Scientist: The target is a bacterial metallophosphoesterase: MSIFFIADTHFGDERILRYENRPFLSVDKMNSEIIKKWNERVKDDDSVYLLGDVGDEAFLKDLSGKKFLVKGNHDTKSNEHYRCAGFLEVYDLPVIFQNFWLLSHEPLYVCQNMPYANIFGHVHANPIYKDFSEQSFCVSVERINYTPFSFDEIKRVIAEEKSK

The starting minibinder is: RRIRYAYAYDKKGNRVGFLALDDDSDPIKDEDGKYRFLVLVTDEKGNRKELFQVIDAEDFDDLEIYE

Predicted structure:
């Protein structure tokens, strides 16, 4: 069992193609490519935390693994609706994961002297934001090649950055 | 004793947490000059929690505070 993170899939959202210059010829191609990359990496007993802005939740039935939603600003349906669509849990607040990782849609502030790190989405490819720091890691699809990103790799990146 | 919280935003407009204020609406500092900062979270089971952090003056200067 492995754990993965991803954010801002925006399934079915044609406008995101133009806003973020996503490298797909159509929304249908975007959806199918993300599904393909997800299922190539994620197995049925793996867990994926989707850190908001899922888009059309009807696509969840095509995605492998146990799925968890941390709601973003565009995830406006009820928690029950998202659970019925296939999320095992739906959170309307940031999640403290394993007593260390703050999982959120929008970036959170983490003090350098406190034992927390933030995994977040929302900012897409905006160059004002770094991909990661000593205590943060962005998993917006534009930054992670449109596929769920490994928790083990995030932990390694953060540990290496802190050792500098 | 009464502690109030103000919304804290980064310079890009994201709401990143809450800052504790004293009775005069000034940010509360500890004995080391650090500010008390609050993040509202849930645990993996969905139980709501308050996470308290302490930030120094350098981190505070990067925040915008609104009551």

All structures and binding outcomes here are computed, not measured.

How do you rate p.Val54Leu with p.Ile55Met, in the binder's fourth strand? Val54 grazes target Cys111, while Ile55 rests against target Tyr109 and Cys111.

Colleague: Most likely very beneficial, so this variant becomes the running best. Met55 keeps those contacts, and Leu54 stays peripheral. Binder Leu51 now reaches target Leu102, and binder Asp59 meets target Cys111 and hydrogen-bonds to Gln112's backbone. The interface may settle more snugly, though neither replacement can take sole credit.

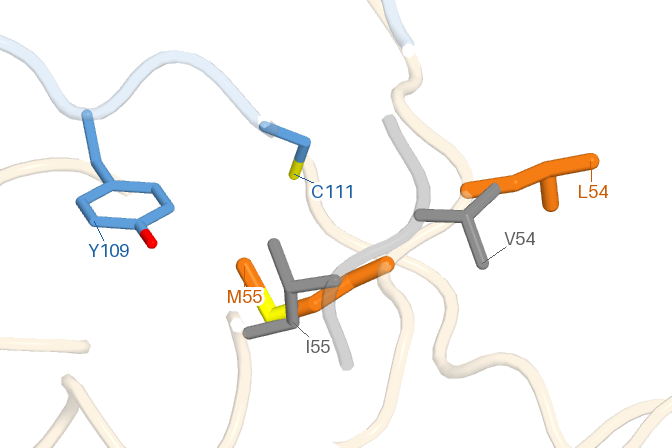
Replacements p.Val54Leu and p.Ile55Met, old side chains gray and new orange, with target Tyr109 and Cys111 in blue. Here and below, any dashes link polar atoms that lie close in one sampled model; a bond that most other predictions lack is treated as absent in the text.

Scientist: How is binding affected by p.Val16Leu? This second-strand valine touches target Leu108 and Tyr109.

Colleague: Very negatively, in the prediction. Leucine loses Leu108, and binder Asp59 and Asp62 lose hydrogen bonds to the target. The larger side chain probably fits poorly.

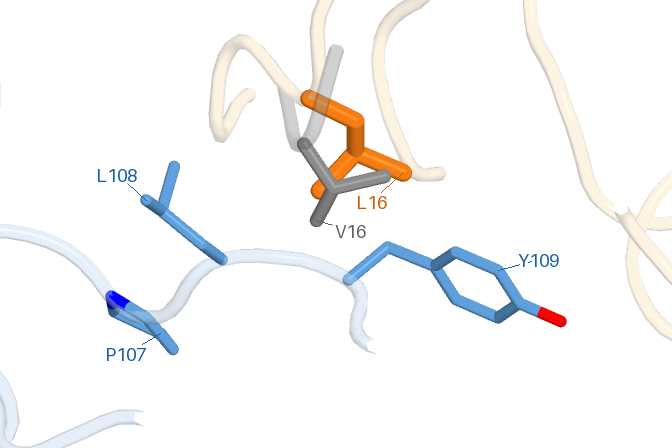
Replacement p.Val16Leu beside target Pro107, Leu108 and Tyr109.

Scientist: Is binding lower or higher after p.Gln53Leu? This fourth-strand glutamine hydrogen-bonds to the target backbone at Tyr109 and Cys111, and contacts Cys111, Met114 and Tyr116.

Colleague: Predicted binding is much lower. Leucine keeps Met114 and Tyr116, but its side chain cannot form hydrogen bonds, which likely explains the drop.

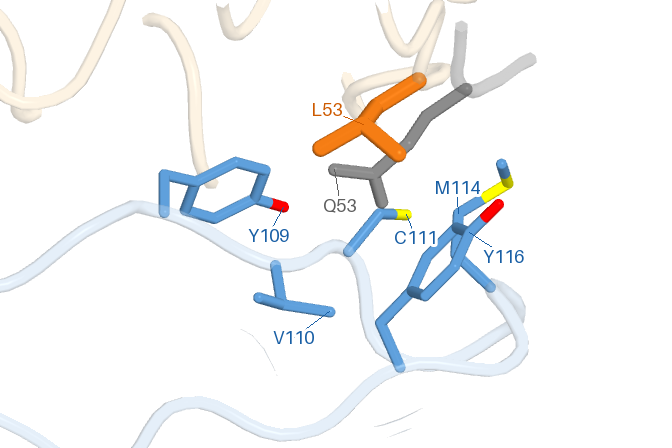
Replacement p.Gln53Leu among target Tyr109, Cys111, Met114 and Tyr116.

Scientist: True or false: p.Leu54Asp with p.Met55Glu changes binding very little. Leu54 skims target Cys111 and Met114; Met55 lies against target Tyr109 and Cys111.

Colleague: False; modelled binding deteriorates sharply, and no reliable bound arrangement emerges. Two added negative charges may be costly beside this nonpolar patch, but the pair doesn't separate their effects.

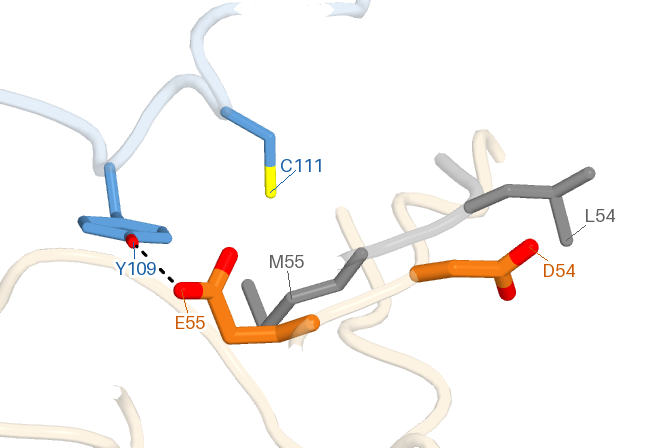
Replacements p.Leu54Asp and p.Met55Glu near target Tyr109 and Cys111.

Scientist: Suppose p.Gln53Glu replaces the glutamine that bonds to the target backbone. What happens?

Colleague: Expected binding decreases greatly. Only the bond to target Cys111 survives there. Glutamate has a similar shape but adds charge and lacks the amide's hydrogen-bond donor, which this site seems to need.

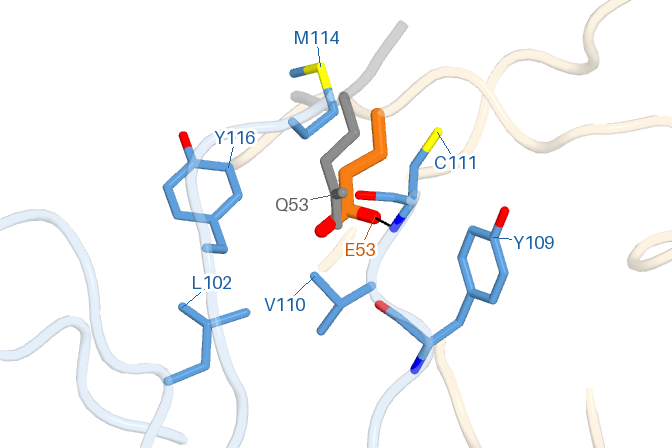
Replacement p.Gln53Glu among target Tyr109, Cys111, Met114 and Tyr116.

Scientist: Rate p.Leu54Asp alone, where leucine only brushes target Cys111 and Met114.

Colleague: Beneficial, most likely, and it joins Met55 in the running best. Aspartate is just as peripheral, so its own contacts don't explain the gain, though binder Asp59 adds a hydrogen bond to target Gln112. This suggests the earlier pair suffers from Glu55, alone or in combination.

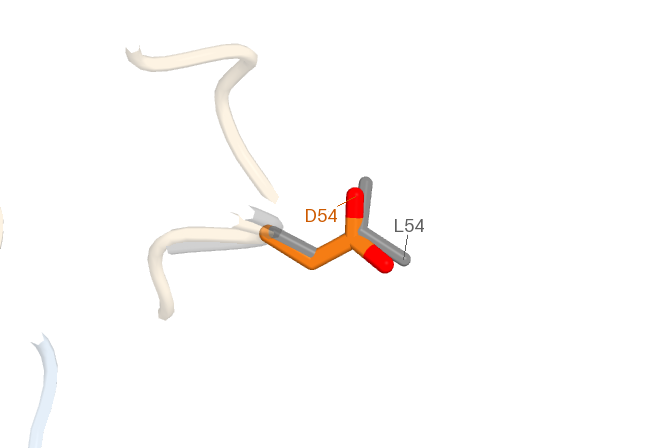
Replacement p.Leu54Asp, with no target residue close enough to draw.

Scientist: How do p.Asp43Phe and p.Met55Phe together affect binding? Asp43, in the third strand, lightly touches target Tyr91, Val95 and Ile96; Met55 contacts target Tyr109 and Cys111.

Colleague: Very negatively, by prediction, leaving the binder's placement uncertain. Either bulky ring might crowd the interface.

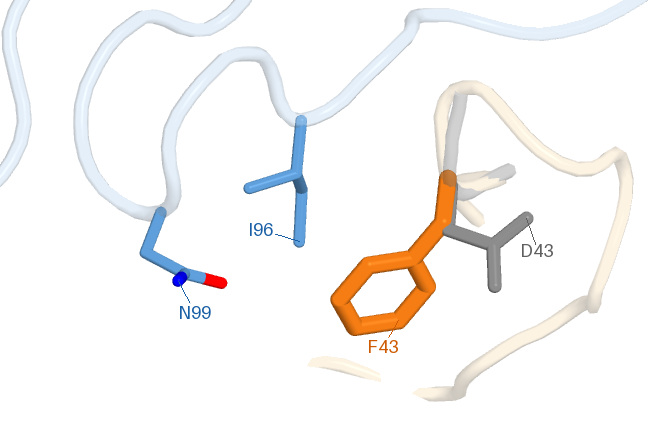
Replacement p.Asp43Phe near target Ile96 and Asn99.

Scientist: Lower or higher with p.Leu51Asn and p.Asp59Glu? Fourth-strand Leu51 contacts target Leu102 and Tyr116. Asp59, in the helix, touches target Cys111 and hydrogen-bonds to Tyr109 and Gln112.

Colleague: Computed binding is far lower, with no dependable pose. Lost hydrophobic packing, an overlong acidic side chain, or both could be responsible.

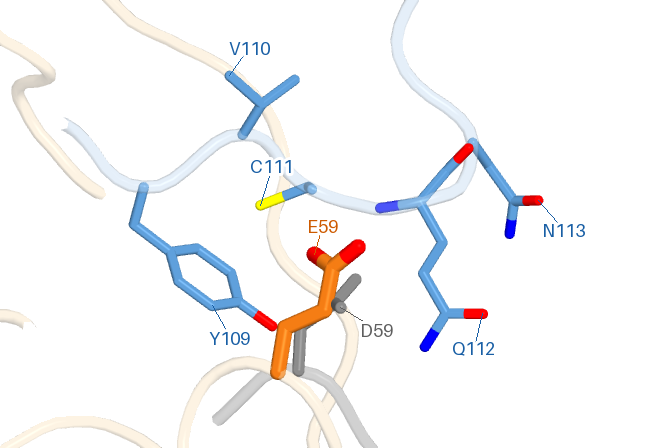
Replacement p.Asp59Glu, overlaid on the earlier pose, near target Tyr109, Cys111 and Gln112.

Scientist: True or false: p.Asp59Gln, at that same aspartate bonded to target Tyr109 and Gln112, makes little difference.

Colleague: False; predicted binding falls steeply. Glutamine keeps the packing and bonds to the target backbone at Val110 and Gln112, but loses the bonds to the Tyr109 and Gln112 side chains. Aspartate's shorter reach or charge probably suits them better.

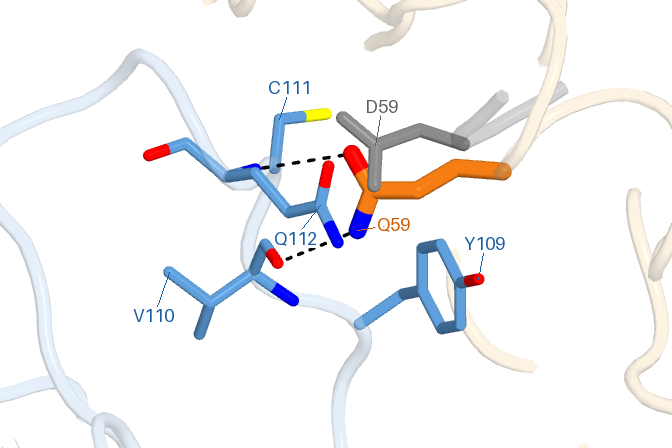
Replacement p.Asp59Gln beside target Tyr109, Val110, Cys111 and Gln112.

Scientist: What happens if p.Gly46Met and p.Glu58Thr go in? Fourth-strand Gly46 grazes target Tyr91, and helical Glu58 hydrogen-bonds to target Gln112.

Colleague: Binding is expected to drop greatly, and no convincing complex forms. Glycine's position may lack room, or threonine may unsettle the helix.

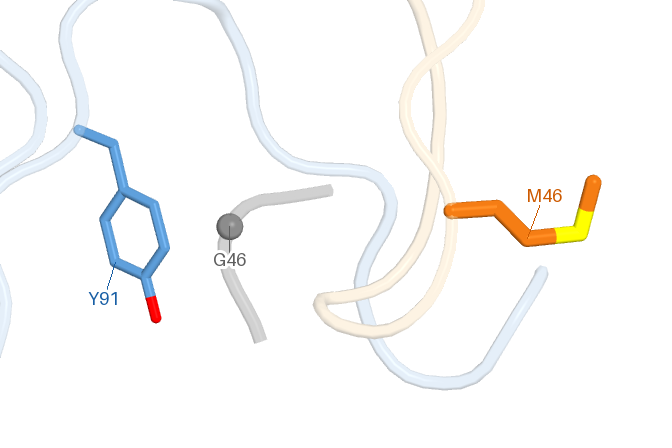
Replacement p.Gly46Met, overlaid on the earlier pose, near target Tyr91.

Scientist: Rate p.Leu63Glu, at a loop leucine leaning on target Tyr109.

Colleague: Most likely very harmful. Glutamate makes no lasting target contact, and binder Gln53, Glu58 and Asp59 lose interactions too. A charged group seems a poor substitute for leucine against that ring.

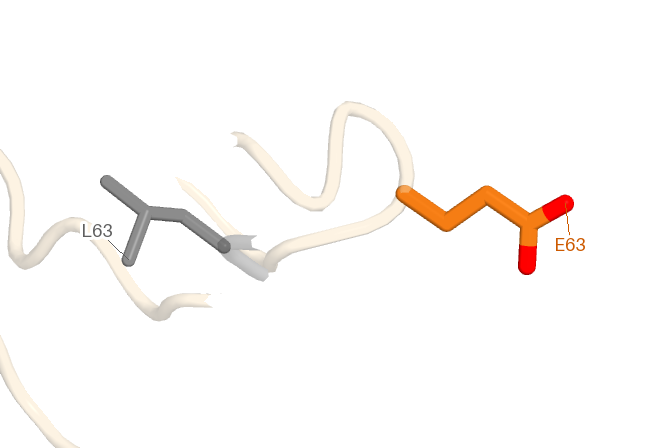
Replacement p.Leu63Glu, with the old binder overlaid on the new pose and no target residue close enough to draw.

Scientist: How does p.Val16Ile affect binding, given valine's contacts with target Leu108 and Tyr109?

Colleague: Very negatively, as modelled. Like leucine, isoleucine keeps Tyr109 but loses Leu108. It shares valine's branching, so size is the likelier problem.

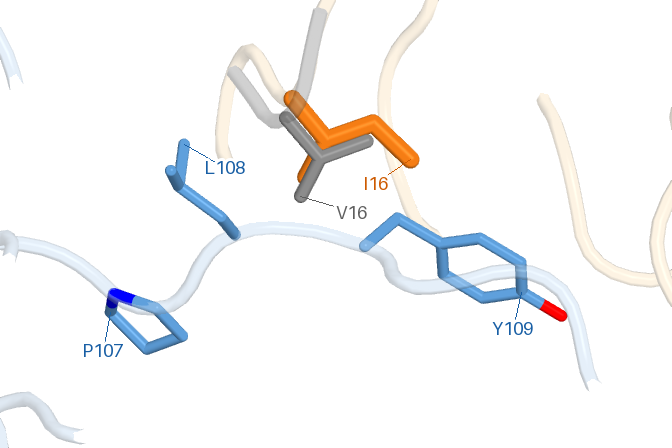
Replacement p.Val16Ile beside target Pro107, Leu108 and Tyr109.

Scientist: Is binding lower or higher after p.Gly46Val alone, at the glycine that skims target Tyr91?

Colleague: Much lower in the prediction, with no trustworthy placement. That faint contact doesn't explain it; the binder may need glycine's small size or backbone freedom.

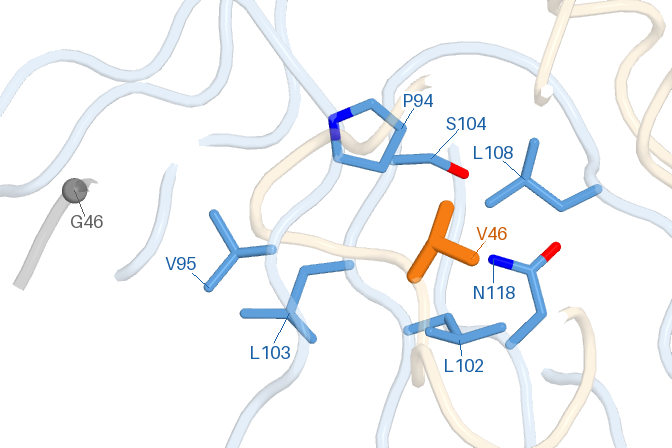
Replacement p.Gly46Val, overlaid on the earlier pose, with target Pro94, Val95, Leu102 and Leu108.

Scientist: True or false: p.Val39Ile with p.Leu40Ile changes little. In the third strand, Val39 contacts target Leu108, while Leu40 brushes target Leu93 and Pro94.

Colleague: False; computed binding deteriorates. Ile39 trades Leu108 for target Leu102, Ile40 settles against Leu93, and binder Arg48 loses its salt bridge to target Asp92. The new packing apparently doesn't repay those losses.

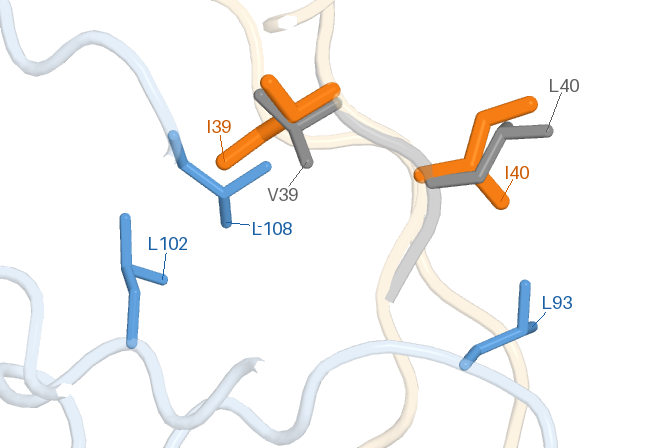
Replacements p.Val39Ile and p.Leu40Ile with target Leu93, Leu102 and Leu108.

Scientist: Suppose p.Leu63Phe replaces the loop leucine against target Tyr109. What follows?

Colleague: Predicted binding decreases sharply. Phenylalanine still meets Tyr109, but binder Glu58 and Asp59 lose hydrogen bonds to target Gln112. Together with the glutamate variant, this suggests that both size and nonpolar character matter.

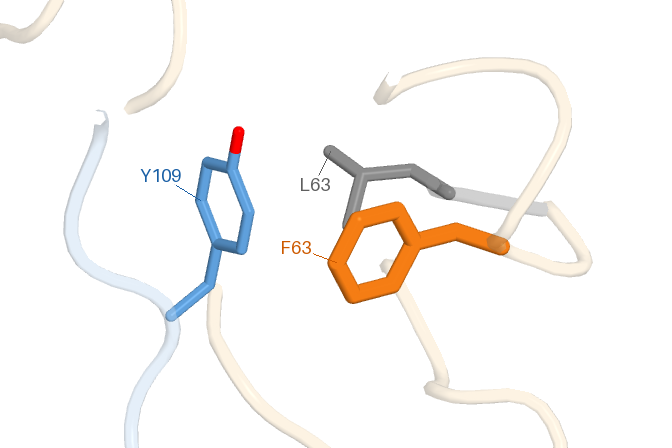
Replacement p.Leu63Phe beside target Tyr109.

Scientist: Rate p.Lys12Tyr with p.Gln53Val. Lys12, in a loop, contacts target Ile128 and Tyr129; Gln53 bonds to the target backbone at Tyr109 and Cys111.

Colleague: Very harmful, most likely. Tyr12 keeps lysine's partners, but Val53 merely grazes target Met114, and packing by binder Phe37, Val39 and Thr42 is lost. The earlier single replacements make losing Gln53 the suspect, though tyrosine's effect isn't isolated.

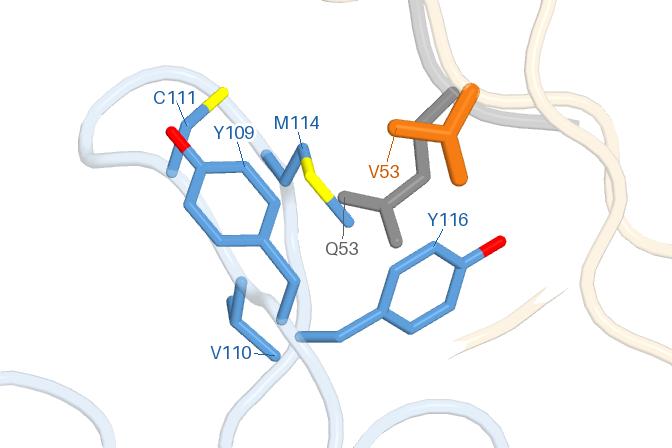
Replacement p.Gln53Val among target Tyr109, Cys111, Met114 and Tyr116.

Scientist: How is binding affected by p.Glu44Tyr? This loop glutamate touches target Phe97, hydrogen-bonds to target Gln98's backbone, and bonds through its own backbone to target Tyr91.

Colleague: Negatively, by prediction. Only the Tyr91 bond persists there. Binder Val16 gains a backbone bond to target Tyr109, but that seemingly cannot offset the lost contacts.

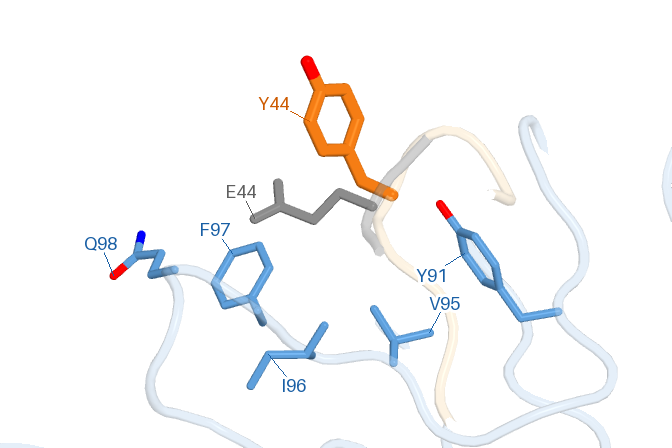
Replacement p.Glu44Tyr near target Tyr91, Phe97 and Gln98.

Scientist: Lower or higher after p.Glu58Gln, at the helical glutamate bonded to target Gln112?

Colleague: Neither; predicted binding is essentially the same, and the running best stands. Glutamine only brushes Gln112, suggesting that this bond contributes little.

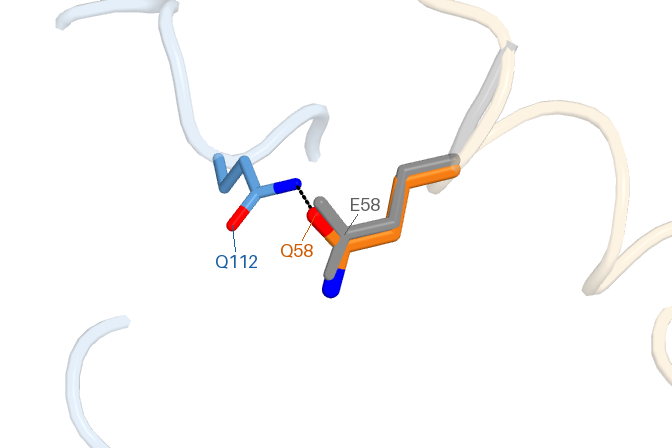
Replacement p.Glu58Gln beside target Gln112.

Scientist: Which design is best overall?

Colleague: The one carrying p.Val54Asp and p.Ile55Met relative to the start. It has a confidently modelled interface and is predicted to bind far better: RRIRYAYAYDKKGNRVGFLALDDDSDPIKDEDGKYRFLVLVTDEKGNRKELFQDMDAEDFDDLEIYE

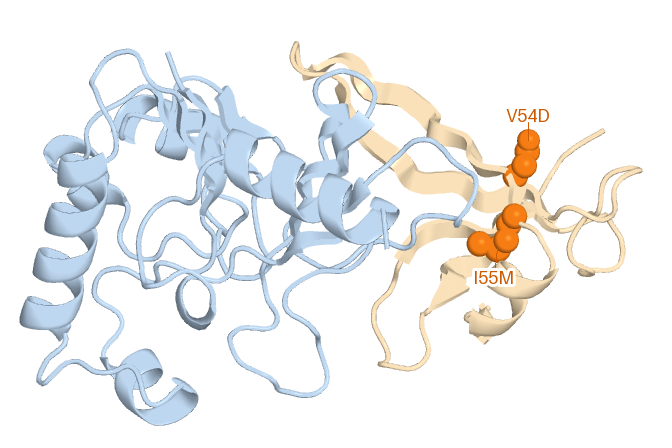
The final complex, target pale blue and binder pale orange, with side chains that differ from the start as orange spheres.

Scientist: So what does this target want from a binder?

Colleague: The predictions favor closely fitted nonpolar packing around target Tyr109, supplied by binder Val16, Phe37, Met55 and Leu63. Beside it, they favor precise hydrogen bonding: an amide at binder Gln53 for the target backbone, and a short acid at binder Asp59 for target Tyr109 and Gln112. Binder Thr42 pairs its backbone with target Pro94 and Ile96, flanked by binder Glu44 and Arg48.

At the binder's edge, position 54 prefers aspartate to leucine, and position 58 accepts glutamate or glutamine. The predictions argue against enlarging Val16 or Gly46, making Glu44 aromatic, giving up Gln53 or Asp59, and putting an acid or a ring at Leu63.